Mutating an antibody against an Icd-like protein

The surface this antibody covers is a patch of largely hydrophobic strands and an adjoining, more polar loop on the host cell division inhibitor Icd-like protein of Enterobacteriaceae. Every structure here is a computed model, and every binding outcome is predicted from those models rather than measured.

Target sequence: MATTPTTLRSEFTFHFLAVRRSDLNDRPHRESINAPDEATARRMLARDFVLVFAACIPAKGGKHE

Starting antibody Fv: VH: EVQLVQSGAEVKKPGESLRISCKGSGYTFTDHSIEWVRQMPGKGLEWMGDIDPYDSSTTYSPSFQGHVTISADKSISTAYLQWSSLKASDTAMYYCARDDPDYFIPFAYWGQGTLVTVSS VL: DIVMTQTPLSLPVTPGEPASISCKSSQSLKLPGFPNAALTWYLQKPGQSPQLLIYWEKFRDSGVPDRFSGSGSGTDFTLKISRVEAEDVGVYYCQNFYSPPYTFGQGTKLEIK

Backbone model:
């Protein structure tokens, strides 16, 4: 990664409906992550979670889809 | 503590207008959708529609589209359900409900209900 | 519109005995690739607002006793009470939240006989 902890590239918060891949009884819940686009957000979470639903809001702003 | 407090019972005549309210407290009002549900006397629950208070976007059940108006005033954390011309068949208990988006639950918290009676 | 059909509509039970309520949807409530159906159960006690019991088919809401359990198969859902108590009296509703309109079943009135 070319960035330092003080340099962030993400402009959006992505929200997913998620369950852990490792737990058949994990409750469906929201997982959220800051990323520049949905594909990157999914890639960062997909190893640990099944992801179905996505919503996107600006990282600095209020809620919208 | 999350609370939804609804306006008081109403007794109206057919043809009159009415607006009932649902005031949310204990949370950031614009972060959560408000649902409206009708329960006619002695009957089950019927979803009427919802509103996202952030941008005022609404979704209506086809059974209620054009018959009621759902709105919100985010400056006072209040959602509204209104009729321009009531009918006797609008006699019912009306509930508002709030989602819990952390678990994608649309009807996690319920108001106490508003009884509307429409009679000649 | 998704039709939700509950049986029985009336359920008299003896305290301490089990109870079972069926709910059938006219189409699958499972999201593609997701393990649980978009189905919720509520209890409306006499004179009260509805309260959430079970969400996503089988998960109890906070404070709901473990004698309540939910199960299902995409279109056929069951709410079970392992040992009915007097406080369980009321009307039970299932609800689709898969897609609008978010339709409810007709309700099952549970009574102590």
């Amino acid at each position: 990664m070319a960035t330092t902890p003080t340099t962030l590239r993400s402009e959006f918060t992505f929200h997913f409906l998620a369950v852990r891949r490792s737990d058949l009884n994990d409750r469906p819940h929201r997982e959220s992550i800051n990323a520049p686009d949905e594909a990157t957000a999914r890639r960062m979470l997909a190893r640990d979670f099944v992801l179905v639903f996505a919503a996107c809001i600006p990282a600095k702003g209020g809620k919208h889809e | 503590e999350v609370q939804l407090v609804q306006s008081g019972a109403e007794v109206k005549k057919p043809g009159e207008s009415l607006r009932i309210s649902c005031k949310g407290s204990g949370y950031t009002f614009t972060d959560h959708s408000i649902e409206w549900v009708r329960q006619m006397p002695g009957k089950g629950l019927e979803w009427m529609g919802d509103i996202d208070p952030y941008d005022s976007s609404t979704t209506y059940s086809p059974s209620f589209q054009g018959h009621v108006t759902i709105s919100a005033d985010k400056s006072i954390s209040t959602a509204y359900l209104q009729w321009s011309s009531l009918k006797a068949s609008d006699t019912a208990m009306y509930y508002c409900a709030r989602d819990d988006p952390d678990y994608f639950i649309p009807f996690a918290y319920w108001g106490q209900g508003t009884l509307v009676t429409v009679s000649s | 519109d998704i039709v939700m059909t509950q049986t029985p509509l009336s359920l008299p039970v003896t305290p301490g005995e089990p109870a079972s309520i069926s709910c059938k949807s006219s189409q699958s409530l499972k999201l593609p690739g997701f393990p649980n159906a978009a189905l919720t159960w509520y209890l409306q006690k006499p004179g009260q607002s509805p309260q959430l019991l079970i969400y996503w088919e089988k998960f109890r809401d906070s404070g709901v006793p473990d004698r309540f359990s939910g199960s299902g198969s995409g279109t056929d859902f069951t709410l079970k009470i392992s040992r009915v108590e007097a406080e369980d009296v009321g009307v039970y509703y299932c609800q689709n939240f898969y897609s609008p309109p978010y339709t409810f079943g007709q309700g099952t009135k549970l009574e102590i006989k």

Numbering runs sequentially along each chain, and antibody residues are labeled heavy or light. Each trial is compared with the parent sequence, the best design so far, and only improvements carry forward.

Trial 1 combines light P35F and W56D. The proline touches target V19, and the tryptophan lies against target L17 and P28. The pair appears detrimental to predicted binding. No reliable complex emerges, perhaps because a small, charged aspartate cannot cover that nonpolar patch.

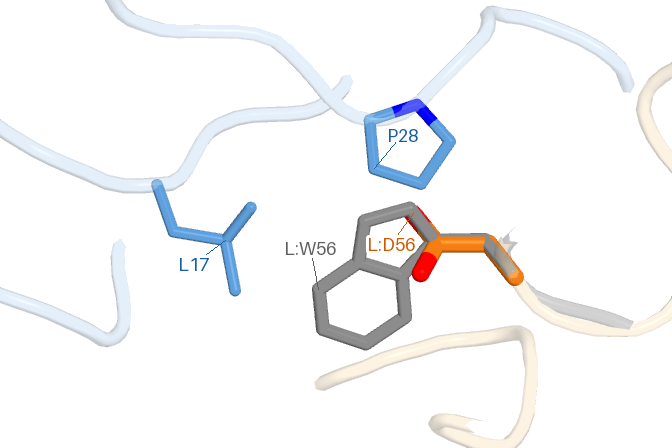
Light W56D laid onto the earlier pose near target L17 and P28, with the old side chain gray, the new one orange and target residues blue. The close-ups each come from a single predicted structure, whose polar contacts are dashed; the description keeps to bonds found in a majority of the models.

Trial 2 makes heavy P53V, where there is no stable contact, and light P35N, beside target V19. It seems from the models that this variant binds more strongly, and it becomes the parent sequence. The antibody shifts, and light N35 hydrogen-bonds to target N25 and the L24 backbone. Heavy V53 stays unengaged, so matching a polar side chain to the polar loop is the likelier explanation.

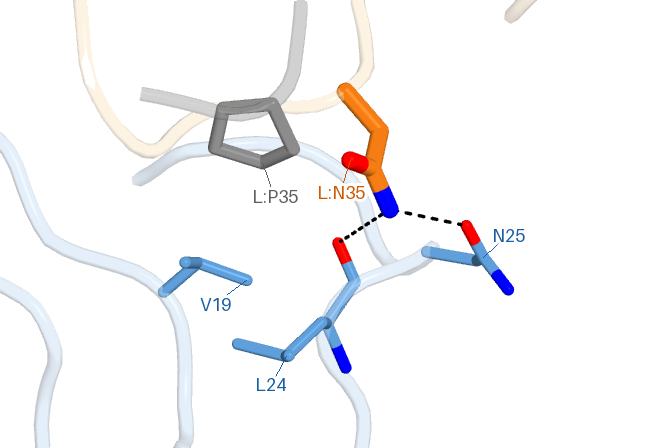
Light P35N with target V19, L24 and N25.

Trial 3 pairs heavy D102E with light F34L. The aspartate holds target R30 through a salt bridge and a backbone hydrogen bond, while the phenylalanine covers target L17, A18, V19, P28, V50 and V52. Predicted binding improves, and both mutations are kept. Glutamate preserves the bonds, leucine gives up target A18 and V50, and a shift brings light L31 against target V52. These contacts do not clearly explain the gain.

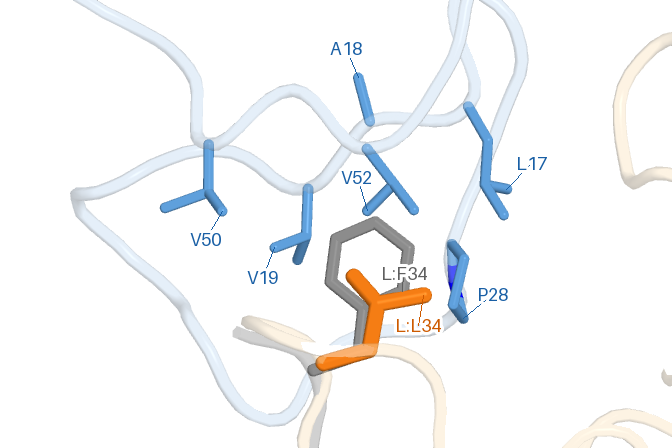
Light F34L with target L17, A18, V19, P28, V50 and V52.

Trial 4 tests heavy Y103R and light N35G. The tyrosine rests on target R27 and H29, and the asparagine bonds to target L24 and N25. In the models, this mutant looks like a step backward. With the antibody repositioned, arginine only grazes target P28, and glycine bonds only to the target L24 backbone. Lost contacts, or positive charge near target R27, may be responsible.

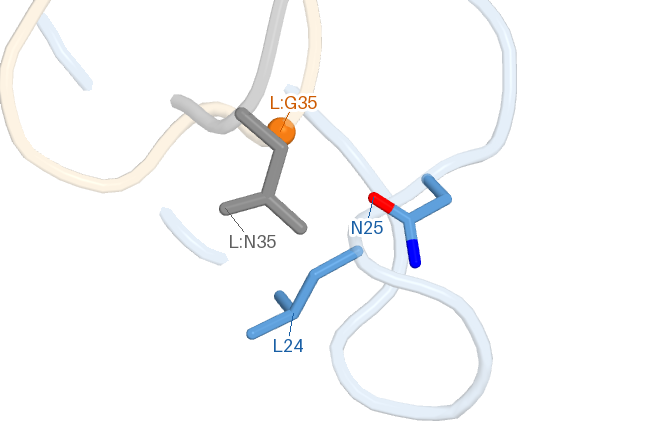
Light N35G with target L24 and N25.

Trial 5 introduces light L31N and W56T. The leucine contacts target V52, and the tryptophan covers target L17 and P28. As far as predicted binding goes, the pair is severely detrimental. The antibody cannot be placed with confidence, plausibly because both mutations put polar groups against hydrophobic surface.

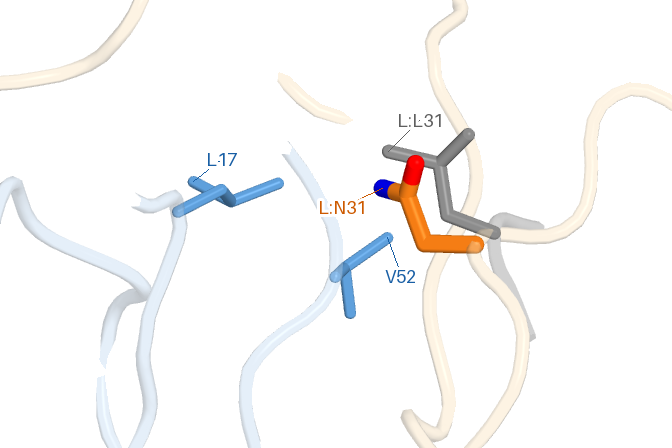
Light L31N with target L17 and V52.

Trial 6 joins heavy V53L, at a position without lasting contact, to light N35V, replacing the partner of target L24 and N25. Carrying these, the antibody is predicted to bind more weakly than the parent sequence. Light V35 merely brushes target L24, and light N36 loses its bond to the target N25 backbone. Like glycine, valine lacks the side-chain amide this loop seems to favor.

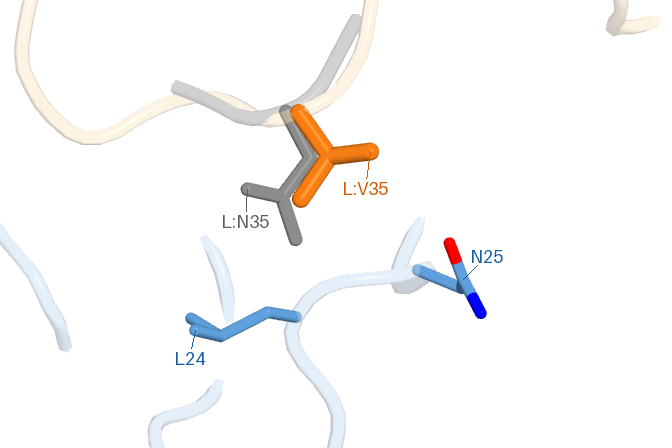
Light N35V with target L24 and N25, the earlier antibody laid onto the new pose.

Trial 7 makes heavy Y54K and light W56M, replacing a ring against target I57 and another against target L17 and P28. The combination appears strongly detrimental to modeled binding. No dependable pose results, so hydrophobicity alone may not substitute for the tryptophan's flat face, although the lysine could also be responsible.

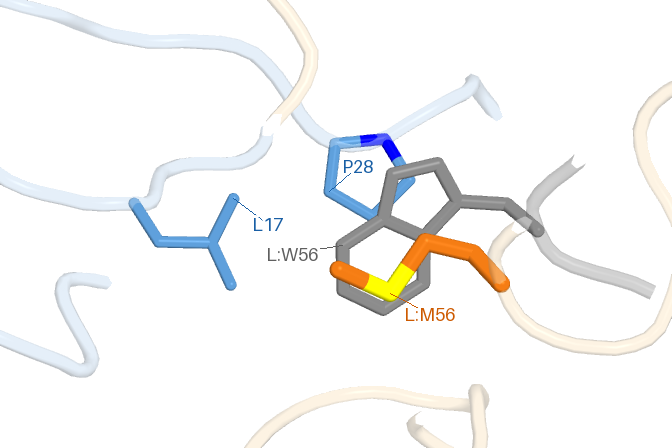
Light W56M with target L17 and P28.

Trial 8 tests heavy Y54W with light F59I. The tyrosine touches target I57, and the phenylalanine lies along target D26 and R27. The prediction suggests that this variant binds less strongly than the parent sequence. In a shifted pose, tryptophan reaches target H64, isoleucine retains only target R27, and light N36 loses its bond to target N25. A branched side chain may fit the loop less well than a ring.

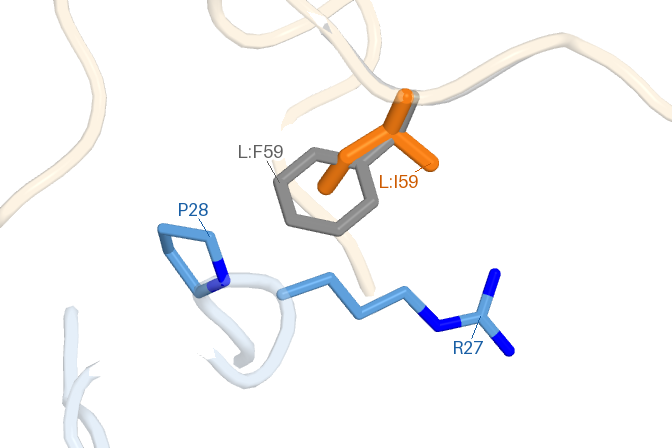
Light F59I with target R27 and P28, the earlier antibody laid onto the new pose.

Trial 9 combines heavy Y103F, against target R27 and H29, with light F59Y, against target D26 and R27. Computed binding deteriorates. Heavy F103 keeps its contacts, and light Y59 bonds to the target backbone at N25 and R27, but light N36 loses its bond to target N25. New hydrogen bonds may bring little when they displace an existing one.

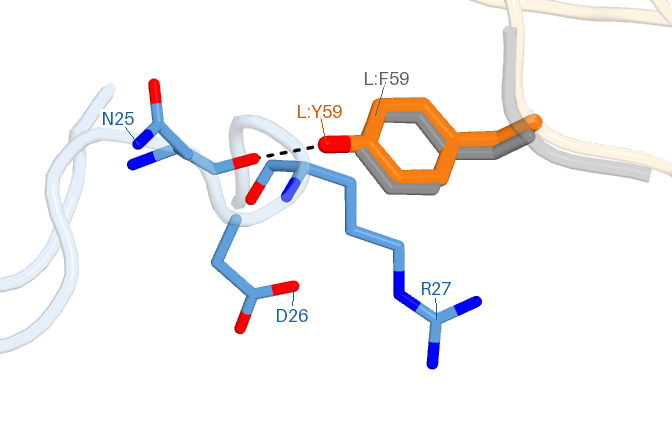
Light F59Y with target N25, D26 and R27.

Trial 10 introduces heavy P101Y and light L31H. The proline hardly reaches target R30, and the leucine sits on target V52. This mutant looks like an improvement in the models and becomes the parent sequence. Histidine keeps the leucine's contact, while tyrosine lies against target R30 and adds a hydrogen bond involving the backbone. Aromatic rings pair well with arginine, which may explain the gain.

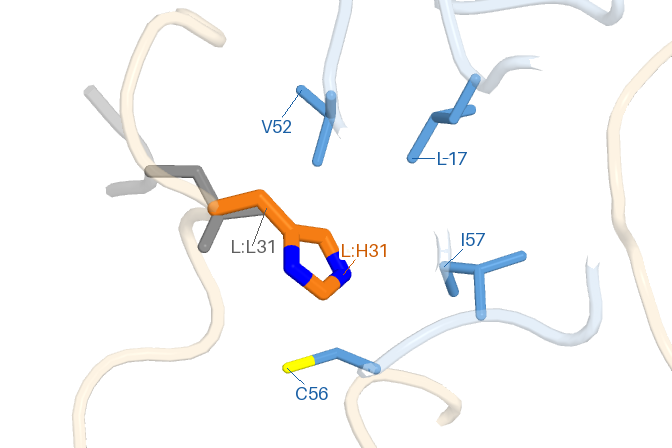
Light L31H with target L17, V52, C56 and I57.

Trial 11 pairs heavy Y103A, removing the ring on target R27 and H29, with light F59Y, beside target D26 and R27. For predicted binding, the pair is highly detrimental. The models yield no convincing complex. Light F59Y still allowed one in trial 9, so suspicion falls mainly on the alanine, though the parent sequence has since changed.

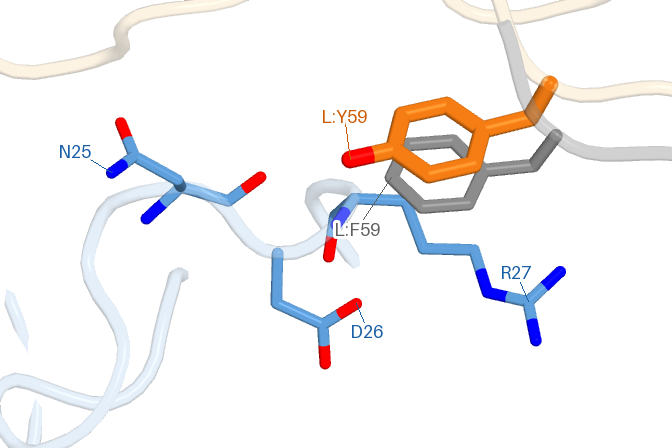
Light F59Y beside target N25, D26 and R27.

Trial 12 makes heavy Y101F, at the contact with target R30, and light S99R, where there is no stable contact. With these mutations, the antibody is expected to be a weaker binder than the parent sequence. Phenylalanine touches target H15 and R30 without the hydrogen bond, while heavy E102 regains a salt bridge to target R30. The hydroxyl probably matters, though the unengaged light R99 could act indirectly.

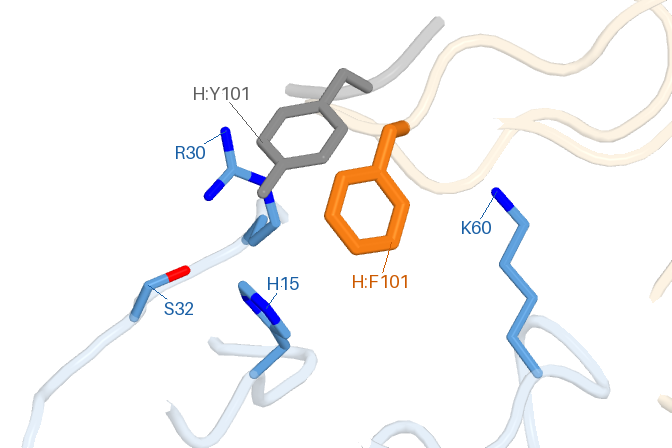
Heavy Y101F with target H15, R30, S32 and K60.

Trial 13 combines heavy F104I with the framework mutation light Y55T. The phenylalanine nestles among target F16, L17, H29 and R30, and the tyrosine leans on and hydrogen-bonds to target R27. The changes appear detrimental to predicted binding. Isoleucine trades target F16 and H29 for I57, threonine scarcely reaches target R27, and light N35 and N36 lose bonds to the loop. The smaller side chains seem to loosen neighboring contacts too.

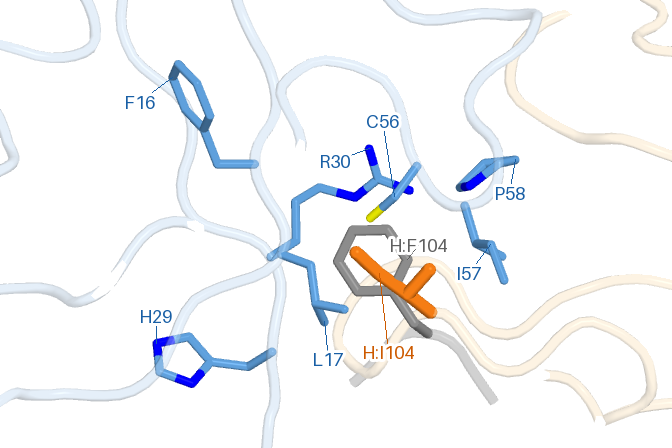
Heavy F104I with target F16, L17, H29, R30 and I57.

Trial 14 tests heavy D52N, which replaces a residue without lasting contact, and light F59L, on target D26 and R27. It seems from the prediction that this variant binds far less strongly than the parent sequence. There is no trustworthy pose to inspect, but losing the ring is a plausible cause.

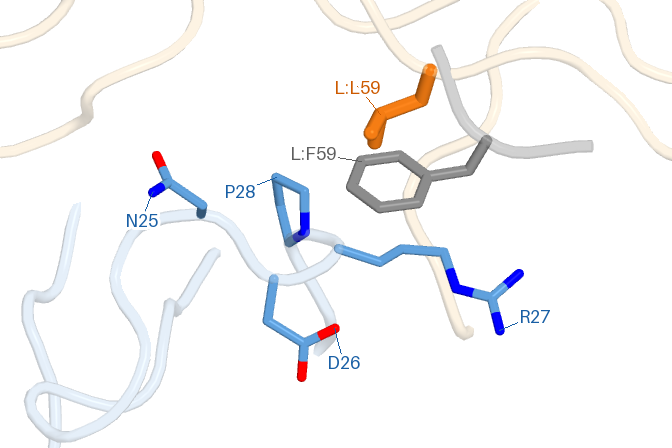
Light F59L with target N25, D26, R27 and P28.

Trial 15 brings together heavy D55S, light L34F and light F97A. Only the leucine steadily touches the target, at L17, V19, P28 and V52. Predicted binding improves, and all three carry forward. The restored phenylalanine recovers target A18 and V50. As the pose shifts, heavy F104 reaches target A54, and light N35 exchanges its bond to target L24 for packing. Fuller coverage may help, but the reverse mutation also accompanied a gain in trial 3, so the ring cannot take sole credit.

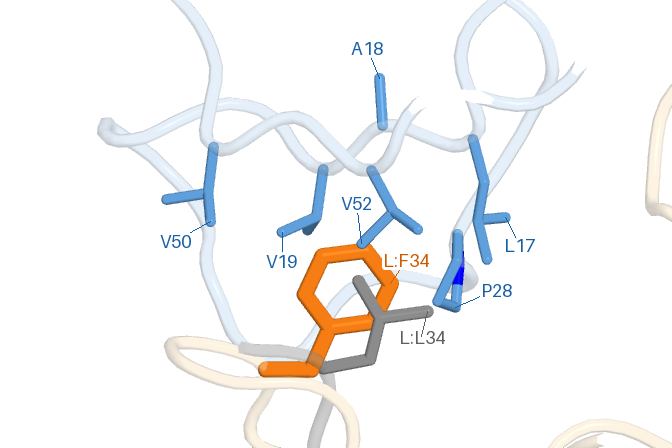
Light L34F with target L17, A18, V19, P28, V50 and V52.

Trial 16 introduces light G33L and F59M. The glycine skims target L24 and V50, and the phenylalanine lies on target D26 and R27. In the models, this mutant looks like a large step backward. No credible complex forms, possibly because leucine crowds the site or methionine cannot replace the ring.

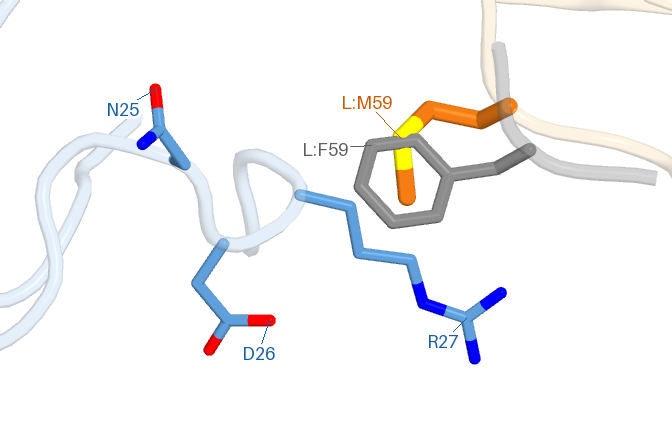
Light F59M with target N25, D26 and R27.

The best design comes from trial 15 and carries heavy P53V, D55S, P101Y and D102E with light L31H, P35N and F97A. It is predicted to bind far better than the starting antibody, with moderate confidence in the modeled interface.

Final sequence: VH: EVQLVQSGAEVKKPGESLRISCKGSGYTFTDHSIEWVRQMPGKGLEWMGDIDVYSSSTTYSPSFQGHVTISADKSISTAYLQWSSLKASDTAMYYCARDDYEYFIPFAYWGQGTLVTVSS VL: DIVMTQTPLSLPVTPGEPASISCKSSQSLKHPGFNNAALTWYLQKPGQSPQLLIYWEKFRDSGVPDRFSGSGSGTDFTLKISRVEAEDVGVYYCQNAYSPPYTFGQGTKLEIK

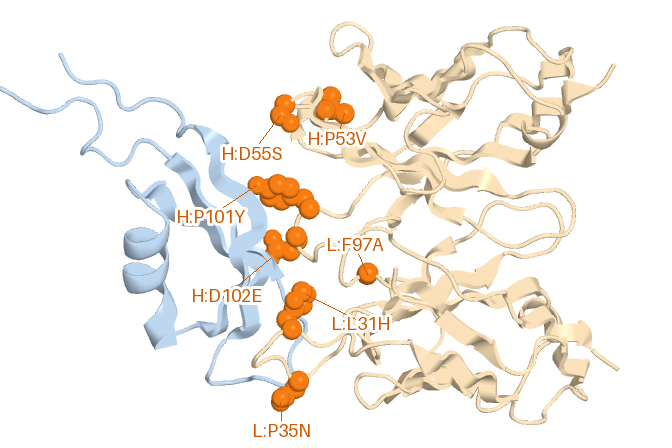
The final complex, with the target pale blue, the antibody pale orange and side chains that differ from the start as orange spheres.

The predictions favor hydrophobic cover around target L17, supplied by heavy F104, light W56 and phenylalanine or leucine at light 34. They favor aromatic rings against the target's arginines: heavy Y101 on target R30, backed by an acidic residue at heavy 102, and heavy Y103, light Y55 and light F59 around target R27. The target loop from L24 to D26 suits the hydrogen-bonding asparagines at light 35 and 36. Because mutations always come in groups here, each preference is an inference. On that evidence, avoid replacing light W56 or F59, shrinking the other rings around the arginines, or removing the amide at light 35.